User: My target is a DUF1874 domain-containing protein, with this sequence: MKYLLNSAVITTPGVYEYRLITPKQAREWYSNDVISTIGYEETASALSLLLGHPVAVNRITIKMNRGDEALVFRLVLPPGSPRIDPKDKGQIMQHVNAGHWELGLLRKIGE

The starting binder is an antibody Fv: VH: DVQLQESGPSLVKPSQTLSLTCSVTGDSITNGFWSWIRKFPGNRLEYMGYVGIDDVKYYNPSLKSRISITRDTSKNQYYLDLNSVTTEDTATYYCANTELDYWGQGTLVTVSA VL: DIVLTQSPATLSVTPGNSVSLSCRASQSVYSVLHWYQQKSHESPRLLIKYASERLSGIPSRFSGSGSGTDFTLSINSVETEDFGMYFCQQSLTFPYTFGGGTKLEIK

The predicted pose of the binder on its target:
Amino acid sequence: MKYLLNSAVITTPGVYEYRLITPKQAREWYSNDVISTIGYEETASALSLLLGHPVAVNRITIKMNRGDEALVFRLVLPPGSPRIDPKDKGQIMQHVNAGHWELGLLRKIGE
Amino acid sequence: DVQLQESGPSLVKPSQTLSLTCSVTGDSITNGFWSWIRKFPGNRLEYMGYVGIDDVKYYNPSLKSRISITRDTSKNQYYLDLNSVTTEDTATYYCANTELDYWGQGTLVTVSA
Amino acid sequence: DIVLTQSPATLSVTPGNSVSLSCRASQSVYSVLHWYQQKSHESPRLLIKYASERLSGIPSRFSGSGSGTDFTLSINSVETEDFGMYFCQQSLTFPYTFGGGTKLEIK
């Protein structure tokens, strides 16, 4: 299964591979059967800009099985930045435009 | 205040290409995703596809070889081309953003000899 | 494709009474299901997003519930302006799909 995550939260033990990727690599990875776990519309909009595909809002917790992959989007704010309101699209988009984010590919490769 | 408006012919002959335009006002189409949906007689709705950021496209596999959705960001318009139409393509065609919370008024297209 | 089955196909109600409309998905859509109203000669109008989130401007008599495969749109004290078609729609995966609709009509 392929997932979209807004945090690299691992809920099951196992062996995982995680590496940073570019938006181009994320777009190449993307498929129409990906399951979103993005919890806010504002975050989903920001990720859709980077990914080049619509992102659904779906507030769920997933359990990754061996072979599952996830694209992880996270904001990486400068030191001392105030906490972001996840419902403030303007704050989120300001940081996205400033490059204050990273994309990673998380893969469960073993138990 | 995003507004969408469909335009194009209301009558198309079988085997021809159905071509529609959606004009968008109140926001730029450049950073959004823009859909076509149709409603058949009998109230069945079908999601046809979208065009979006960087001209990324999705087409419903039920229409795959016949459909093309394109955009012109300089005119703030996007388009539907459906080729080789039959009478079964008679429907009301809607443009909408891909979140489906902003819809055009719809345009009835009849495919008839 | 995810099939959405709405029941009943037609629901006759006297204004002032309450009704519930059902939407059942062929596989879990979690809460990524939305409800639309469509009156004659109008475009669909989004009422409820993500199973239970009523849009601004939608009367409080409309509410949505459910998750997974079973979803309900409830209308408390139906008003004459509420008659028309109601559709559910999932946006979990492409293609997006719609239910077949429930016609709400005056009894």

Where does it sit on the target?

Reply: The site combines helical residues, including Arg27, Glu41, Ser48 and Leu49, with loops spanning Asn32 to Ile35 and Gly52 to Ile60. Target residues have no prefix, while H: and L: mark the binder's heavy and light chains. Numbering runs sequentially along each chain, without an antibody numbering scheme. All the structures and outcomes here are model predictions, with no experiment behind them. Each variant is made from the current lead, which is initially your starting design.

User: What happens with H:F33Y, H:Y50I and H:D54Y?

Reply: H:Phe33 rests against Ser48, Gly52, His53 and Pro54. H:Tyr50 hydrogen-bonds to His53 and touches Pro54, while H:Asp54 forms a salt bridge with Arg27. The variant ranks far lower than the start, and its placement is uncertain. Removing a ring beside Pro54 and the charge facing Arg27 may both contribute.

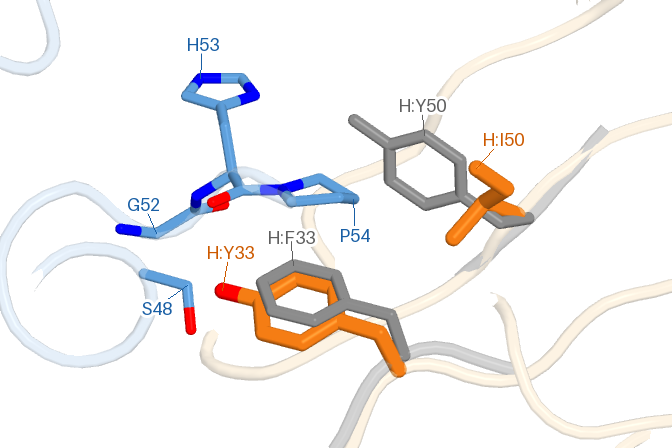
H:F33Y and H:Y50I overlaid on the earlier pose near Ser48, Gly52, His53 and Pro54, with old side chains gray, new ones orange and target residues blue. Dashes in these pictures mark polar contacts in a single prediction; only those that persist from model to model count as bonds in the text.

User: What about L:T93R with L:F94L?

Reply: L:Thr93 only grazes Asn32, Val34 and Ile35, and L:Phe94 lies against Pro54. The pair is computed to be favorable and becomes the current lead. L:Arg93 contacts Asp33 and hydrogen-bonds to the backbone of Asn32 and Asp33, while the backbone of L:Leu94 bonds to Asn32. Elsewhere, L:Tyr30 gains Ile35, H:Val56 loses His53 and H:Tyr58 loses Asn32. Better polar contact with this loop probably outweighs the lost packing, though neither substitution can be credited alone.

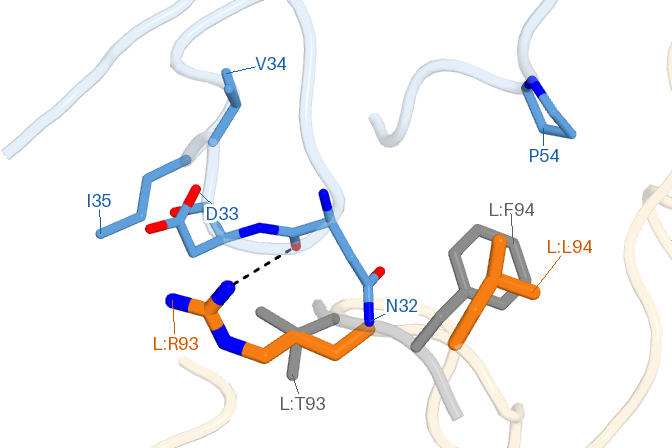
L:T93R and L:F94L with target residues Asn32 to Ile35 and Pro54.

User: How do H:F33W, H:I53Y and L:E53A fare?

Reply: H:Phe33 covers Ser48 and Gly52 to Pro54, H:Ile53 touches Leu49, and L:Glu53 pairs with Arg59. By the score, this variant is far inferior to the current lead. No reliable arrangement emerges, possibly because the larger aromatic side chains crowd the end of the target helix.

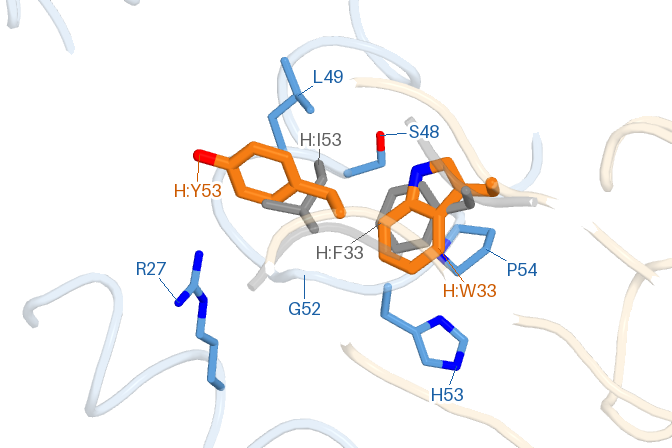
H:F33W and H:I53Y near Ser48, Leu49 and Gly52 to Pro54.

User: And L:Y50F, L:L94Y and L:Y96R?

Reply: L:Tyr50 contacts Glu41 and Val57, L:Leu94 has its backbone bond to Asn32, and L:Tyr96 brushes Pro54. The combination is predicted to be very harmful. L:Phe50 keeps only Val57, L:Tyr94 leans on Asn32 without the bond, and L:Arg96 finds no lasting partner. The binder shifts, gaining contacts such as an H:Tyr50 bond to Asn32 but losing the Arg27 salt bridge and some heavy-chain packing at Ser48 and Pro54. Light-chain changes thus appear able to unsettle the heavy chain's fit.

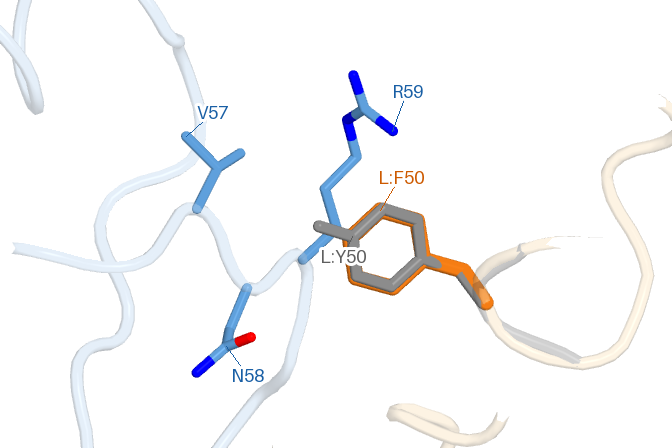
L:Y50F near Val57, Asn58 and Arg59, with the old binder overlaid on the new pose.

User: What do H:D54R and L:K49H do?

Reply: H:Asp54 forms a salt bridge with Arg27, and the framework residue L:Lys49 forms one with Glu41. Replacing them is computed to be strongly unfavorable, leaving the binding geometry unresolved. Charge is a likely reason: arginine would repel Arg27, and a mostly neutral histidine is a poor substitute for lysine beside glutamate.

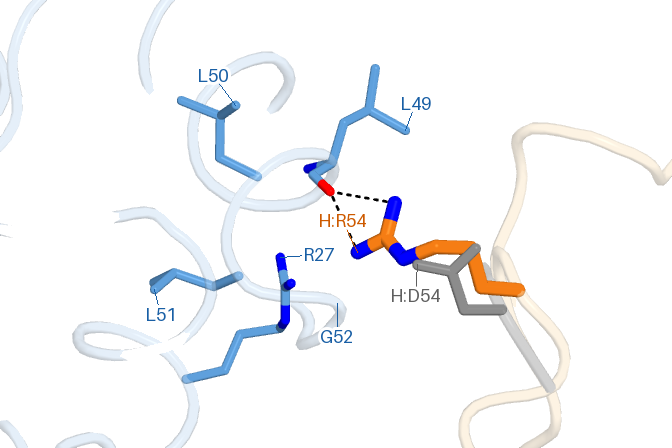
H:D54R near Arg27 and Leu49 to Gly52.

User: Suppose the substitutions are H:F33W, L:Y30H and L:K49V.

Reply: H:Phe33 sits on the patch around Gly52, L:Tyr30 spans Ile35, Asn58 and Ile60, and L:Lys49 pairs with Glu41. This variant ranks much lower, and its contacts cannot be assigned reliably. Valine cannot form the salt bridge, and the altered rings may fit their surfaces less well.

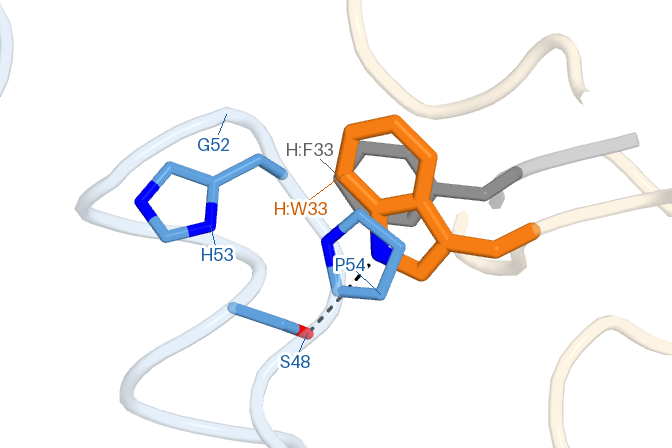
H:F33W with Ser48, Gly52, His53 and Pro54.

User: What comes of L:S31T, L:V32K and L:E53Y?

Reply: L:Ser31 skims Asn58, L:Val32 rests on it, and L:Glu53 has the salt bridge to Arg59. The result is far inferior by the score, with no dependable placement. A long, charged lysine may be hard to accommodate where the compact valine sits, although its effect is not isolated.

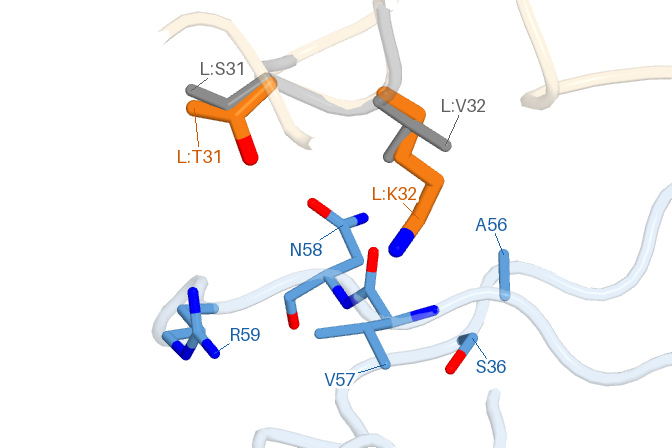
L:V32K and L:S31T overlaid on the earlier pose near Ser36 and Ala56 to Arg59.

User: How about H:T98V, L:Y30R and L:S31V?

Reply: H:Thr98 touches Pro54, L:Tyr30 lies across Ile35, Asn58 and Ile60, and L:Ser31 just reaches Asn58. Together the substitutions are predicted to be severely harmful, and the complex is poorly defined. Arginine plausibly covers the target's isoleucines less well than an aromatic ring does.

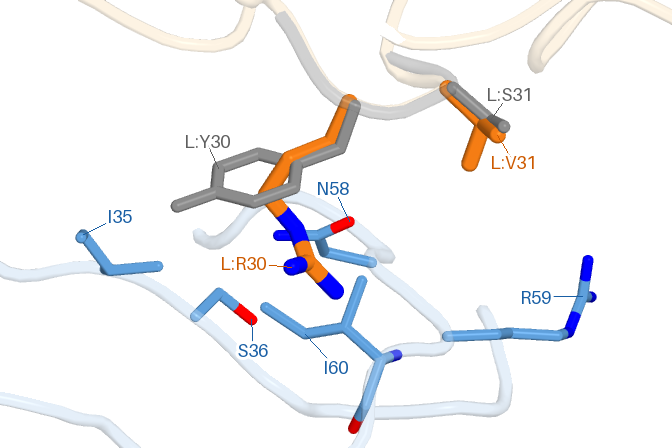
L:Y30R and L:S31V overlaid on the earlier pose near Ile35, Asn58, Arg59 and Ile60.

User: What is predicted for H:F33H, L:Y30D and L:S91L?

Reply: H:Phe33 and L:Tyr30 cover the Pro54 and Ile60 patches respectively, while L:Ser91 lightly touches Ala56. The variant ranks far below the current lead and cannot be positioned with confidence. Making both aromatic positions more polar probably sacrifices nonpolar packing in both chains.

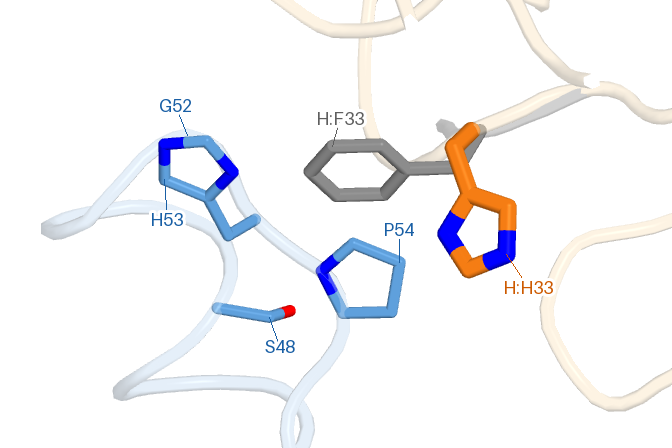
H:F33H overlaid on the earlier pose near Ser48 and Gly52 to Pro54.

User: And H:V56I, L:E53Q and L:L94I?

Reply: H:Val56 hardly reaches Gly52, L:Glu53 pairs with Arg59, and L:Leu94 bonds to Asn32 through its backbone. This set is predicted to be helpful and is carried into the current lead. H:Ile56 now rests on Gly52, and L:Ile94 adds packing against Asn32 while keeping the bond. L:Gln53 gives up the salt bridge and merely grazes Glu41. The closer fit of the isoleucines may explain the gain, and the Arg59 pairing appears dispensable here.

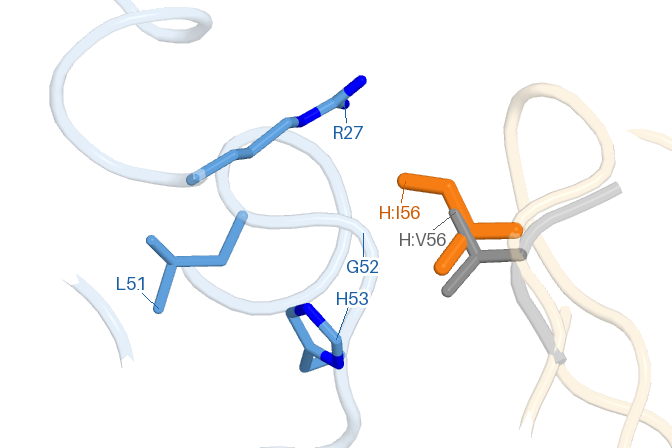
H:V56I near Arg27, Leu51, Gly52 and His53.

User: What happens with H:I56N and L:Y30W?

Reply: H:Ile56 contacts Gly52, and L:Tyr30 contacts Ile35, Asn58 and Ile60. The pair ranks lower. Both new residues keep those partners, and H:Asn56 adds a hydrogen bond to the Gly52 backbone, but L:Ile94 loses its bond to Asn32. That loss may matter, though the contacts do not clearly explain the decline.

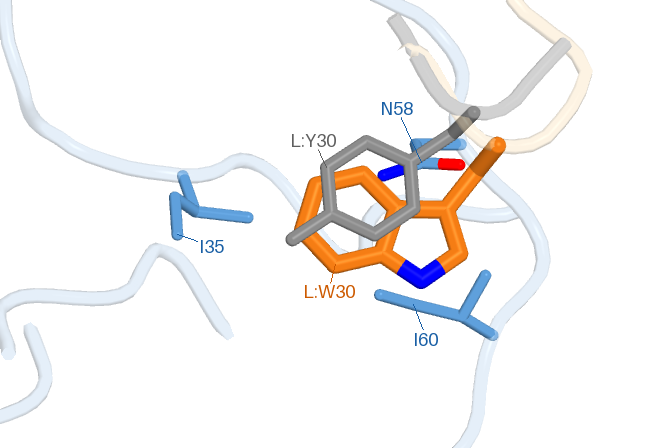
L:Y30W with Ile35, Asn58 and Ile60.

User: What about H:I53W with L:Y30F?

Reply: H:Ile53 leans on Leu49, and L:Tyr30 spans Ile35, Asn58 and Ile60. The change is computed to be unfavorable. H:Trp53 still touches only Leu49, and L:Phe30 lets go of Ile35. L:Arg93 gains contact with Asn32 and a bond to the Val34 backbone, while L:Ile94 loses its Asn32 packing. The extra heavy-chain bulk seems to add little, and reduced coverage of Ile35 may be a cost.

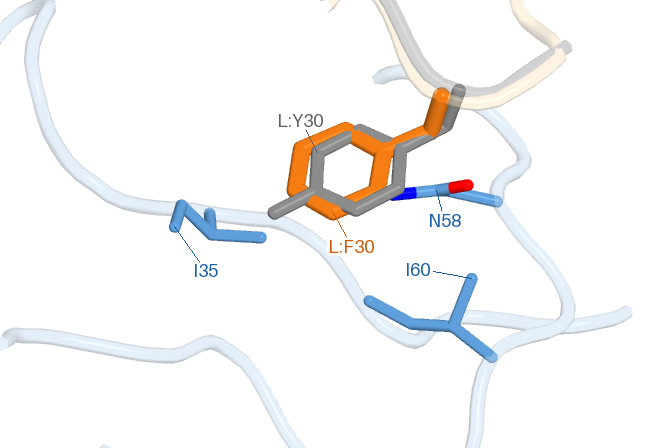
L:Y30F beside Ile35, Asn58 and Ile60.

User: How do H:F33T, H:I56T and H:T98Y compare with the current lead?

Reply: H:Phe33 covers Ser48 and Gly52 to Pro54, flanked by H:Ile56 on Gly52 and H:Thr98 on Pro54. By the score, the variant is greatly inferior. The binder adopts a different pose, with H:Thr33 hydrogen-bonding to Asn97, H:Tyr98 against Asn97 and Ala98, and H:Thr56 brushing Leu49. Removing a ring at one position and adding one at another probably spoils the match to the original site.

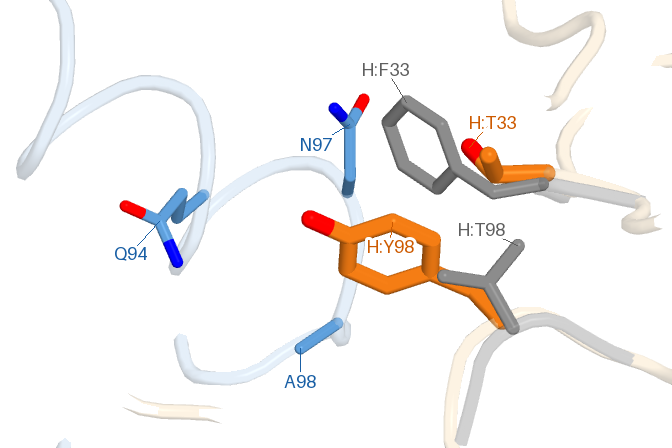
H:F33T and H:T98Y near Gln94, Asn97 and Ala98, with the old binder overlaid on the new pose.

User: What do H:Y50F and L:K49L do?

Reply: H:Tyr50 bonds to His53 and touches Pro54, while L:Lys49 pairs with Glu41. These substitutions are predicted to be very harmful, and no trustworthy binding mode results. Each roughly preserves size but removes a polar group, so the missing charge, the missing hydroxyl or both could be responsible.

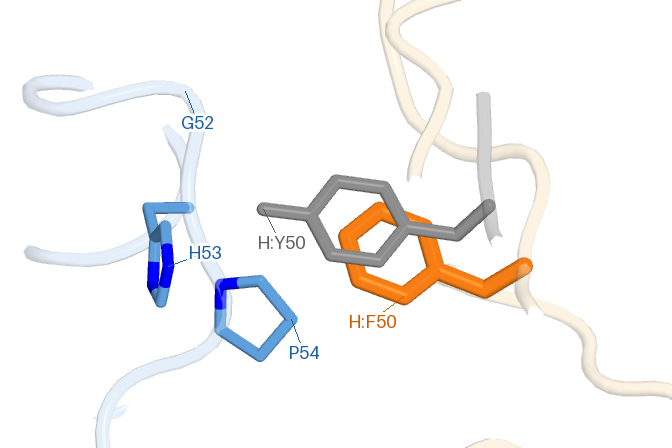
H:Y50F with Gly52, His53 and Pro54.

User: And H:Y50V, H:I56L and L:R93K?

Reply: H:Tyr50 meets His53 and Pro54, H:Ile56 meets Gly52, and L:Arg93 lies against Asp33. The variant ranks much lower, with its position on the target in doubt. Shrinking tyrosine to valine is the most drastic change and may leave a gap at Pro54, but the conservative substitutions could contribute too.

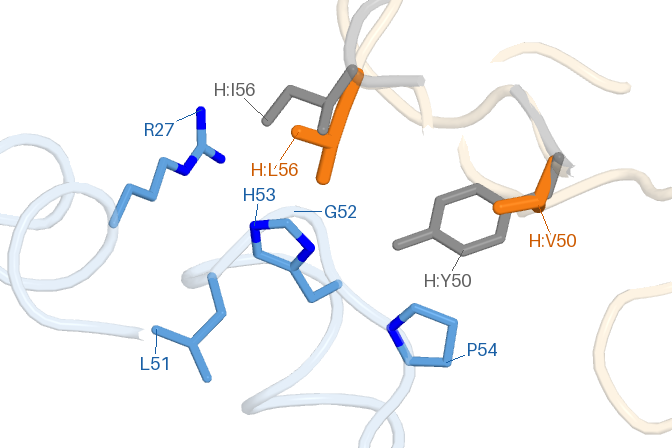
H:I56L and H:Y50V overlaid on the earlier pose near Arg27 and Leu51 to Pro54.

User: What comes of H:N31K, H:I53N and L:S91K?

Reply: H:Asn31 and H:Ile53 both touch Leu49, and L:Ser91 skims Ala56. This variant is inferior by the score. Those contacts persist, H:Lys31 adds a hydrogen bond to Asn97, H:Asn53 adds one to the Leu49 backbone, and L:Val32 reaches Ala56. However, H:Tyr50 loses its His53 bond, H:Thr98 leaves Pro54, and L:Ile94 loses its Asn32 packing. The new bonds may not repay those losses plus the cost of stripping water from polar groups.

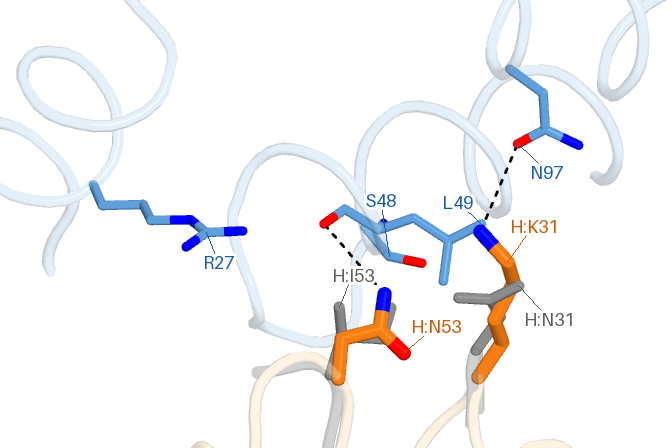
H:I53N and H:N31K near Arg27, Ser48, Leu49 and Asn97.

User: How about H:T98D with L:R93T?

Reply: H:Thr98 rests on Pro54 and L:Arg93 on Asp33. The pair is computed to be highly unfavorable, and the interface is too uncertain to describe. Aspartate would put a charge beside nonpolar proline, while the return to threonine removes a positive charge near Asp33. Either could hurt.

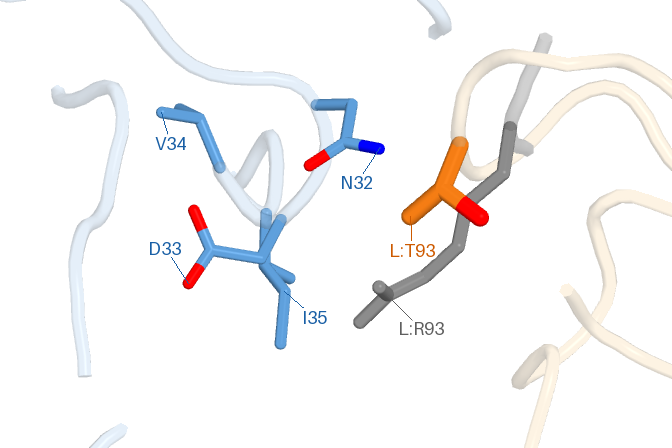
L:R93T with Asn32, Asp33, Val34 and Ile35.

User: What is predicted for H:E99Y, L:L92R and L:I94L?

Reply: H:Glu99 has no consistent target partner, L:Leu92 grazes Asn58, and L:Ile94 touches Asn32 and bonds to it through its backbone. The variant ranks higher and becomes the current lead. H:Tyr99 hydrogen-bonds to the backbone of Val55, L:Arg92 bonds to that of Asp33 and Val34, and L:Leu94 keeps the Asn32 bond. L:Arg93 trades packing on Asp33 for a salt bridge, while L:Val32 gains Ala56 and L:Tyr50 gains Glu41. The H:Tyr50 bond to His53 and the H:Thr98 contact with Pro54 disappear. The gain plausibly comes from little-used positions now reaching exposed target backbone, though their shares cannot be separated.

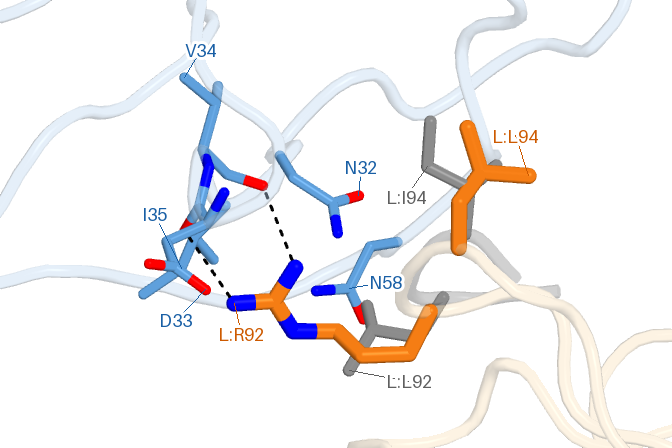
L:L92R and L:I94L near Asn32 to Ile35 and Asn58.

User: Which design is best overall?

Reply: That latest variant, which ranks far higher than the start and has a confidently predicted interface. It carries H:V56I, H:E99Y, L:E53Q, L:L92R, L:T93R and L:F94L.

Its sequences are: VH: DVQLQESGPSLVKPSQTLSLTCSVTGDSITNGFWSWIRKFPGNRLEYMGYVGIDDIKYYNPSLKSRISITRDTSKNQYYLDLNSVTTEDTATYYCANTYLDYWGQGTLVTVSA VL: DIVLTQSPATLSVTPGNSVSLSCRASQSVYSVLHWYQQKSHESPRLLIKYASQRLSGIPSRFSGSGSGTDFTLSINSVETEDFGMYFCQQSRRLPYTFGGGTKLEIK

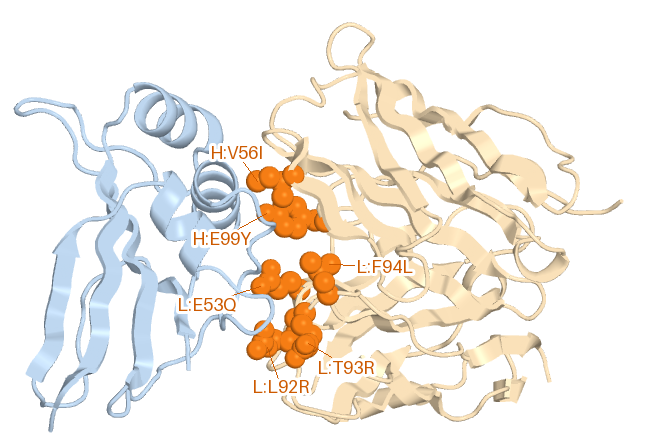
The whole final complex, with the target pale blue, the binder pale orange and side chains that differ from the start as orange spheres.

User: What does this target want from a binder?

Reply: The predictions favor aromatic packing on the target's loops: H:Phe33 and H:Tyr50 around Pro54, L:Tyr30 across Ile35, Asn58 and Ile60, and L:Tyr50 at Val57. Aliphatic side chains fill in alongside, with H:Ile53 on Leu49, H:Ile56 on Arg27 and Gly52, and L:Val32 on Ala56 and Asn58.

They also favor complementary charges, pairing H:Asp54 with Arg27, L:Lys49 with Glu41 and L:Arg93 with Asp33. Long hydrogen-bond donors, as in L:Arg92 and H:Tyr99, suit the exposed target backbone. Either L:Leu94 or L:Ile94 supports the backbone bond to Asn32.

They argue against resizing those aromatic residues or making them more polar, removing those paired charges, and swapping the heavy-chain isoleucines for asparagine to gain a hydrogen bond. The Arg59 salt bridge and the His53 hydrogen bond, by contrast, each vanish in a variant that ranks higher. Because every variant combines substitutions, these preferences are firmer for the patches than for any single position.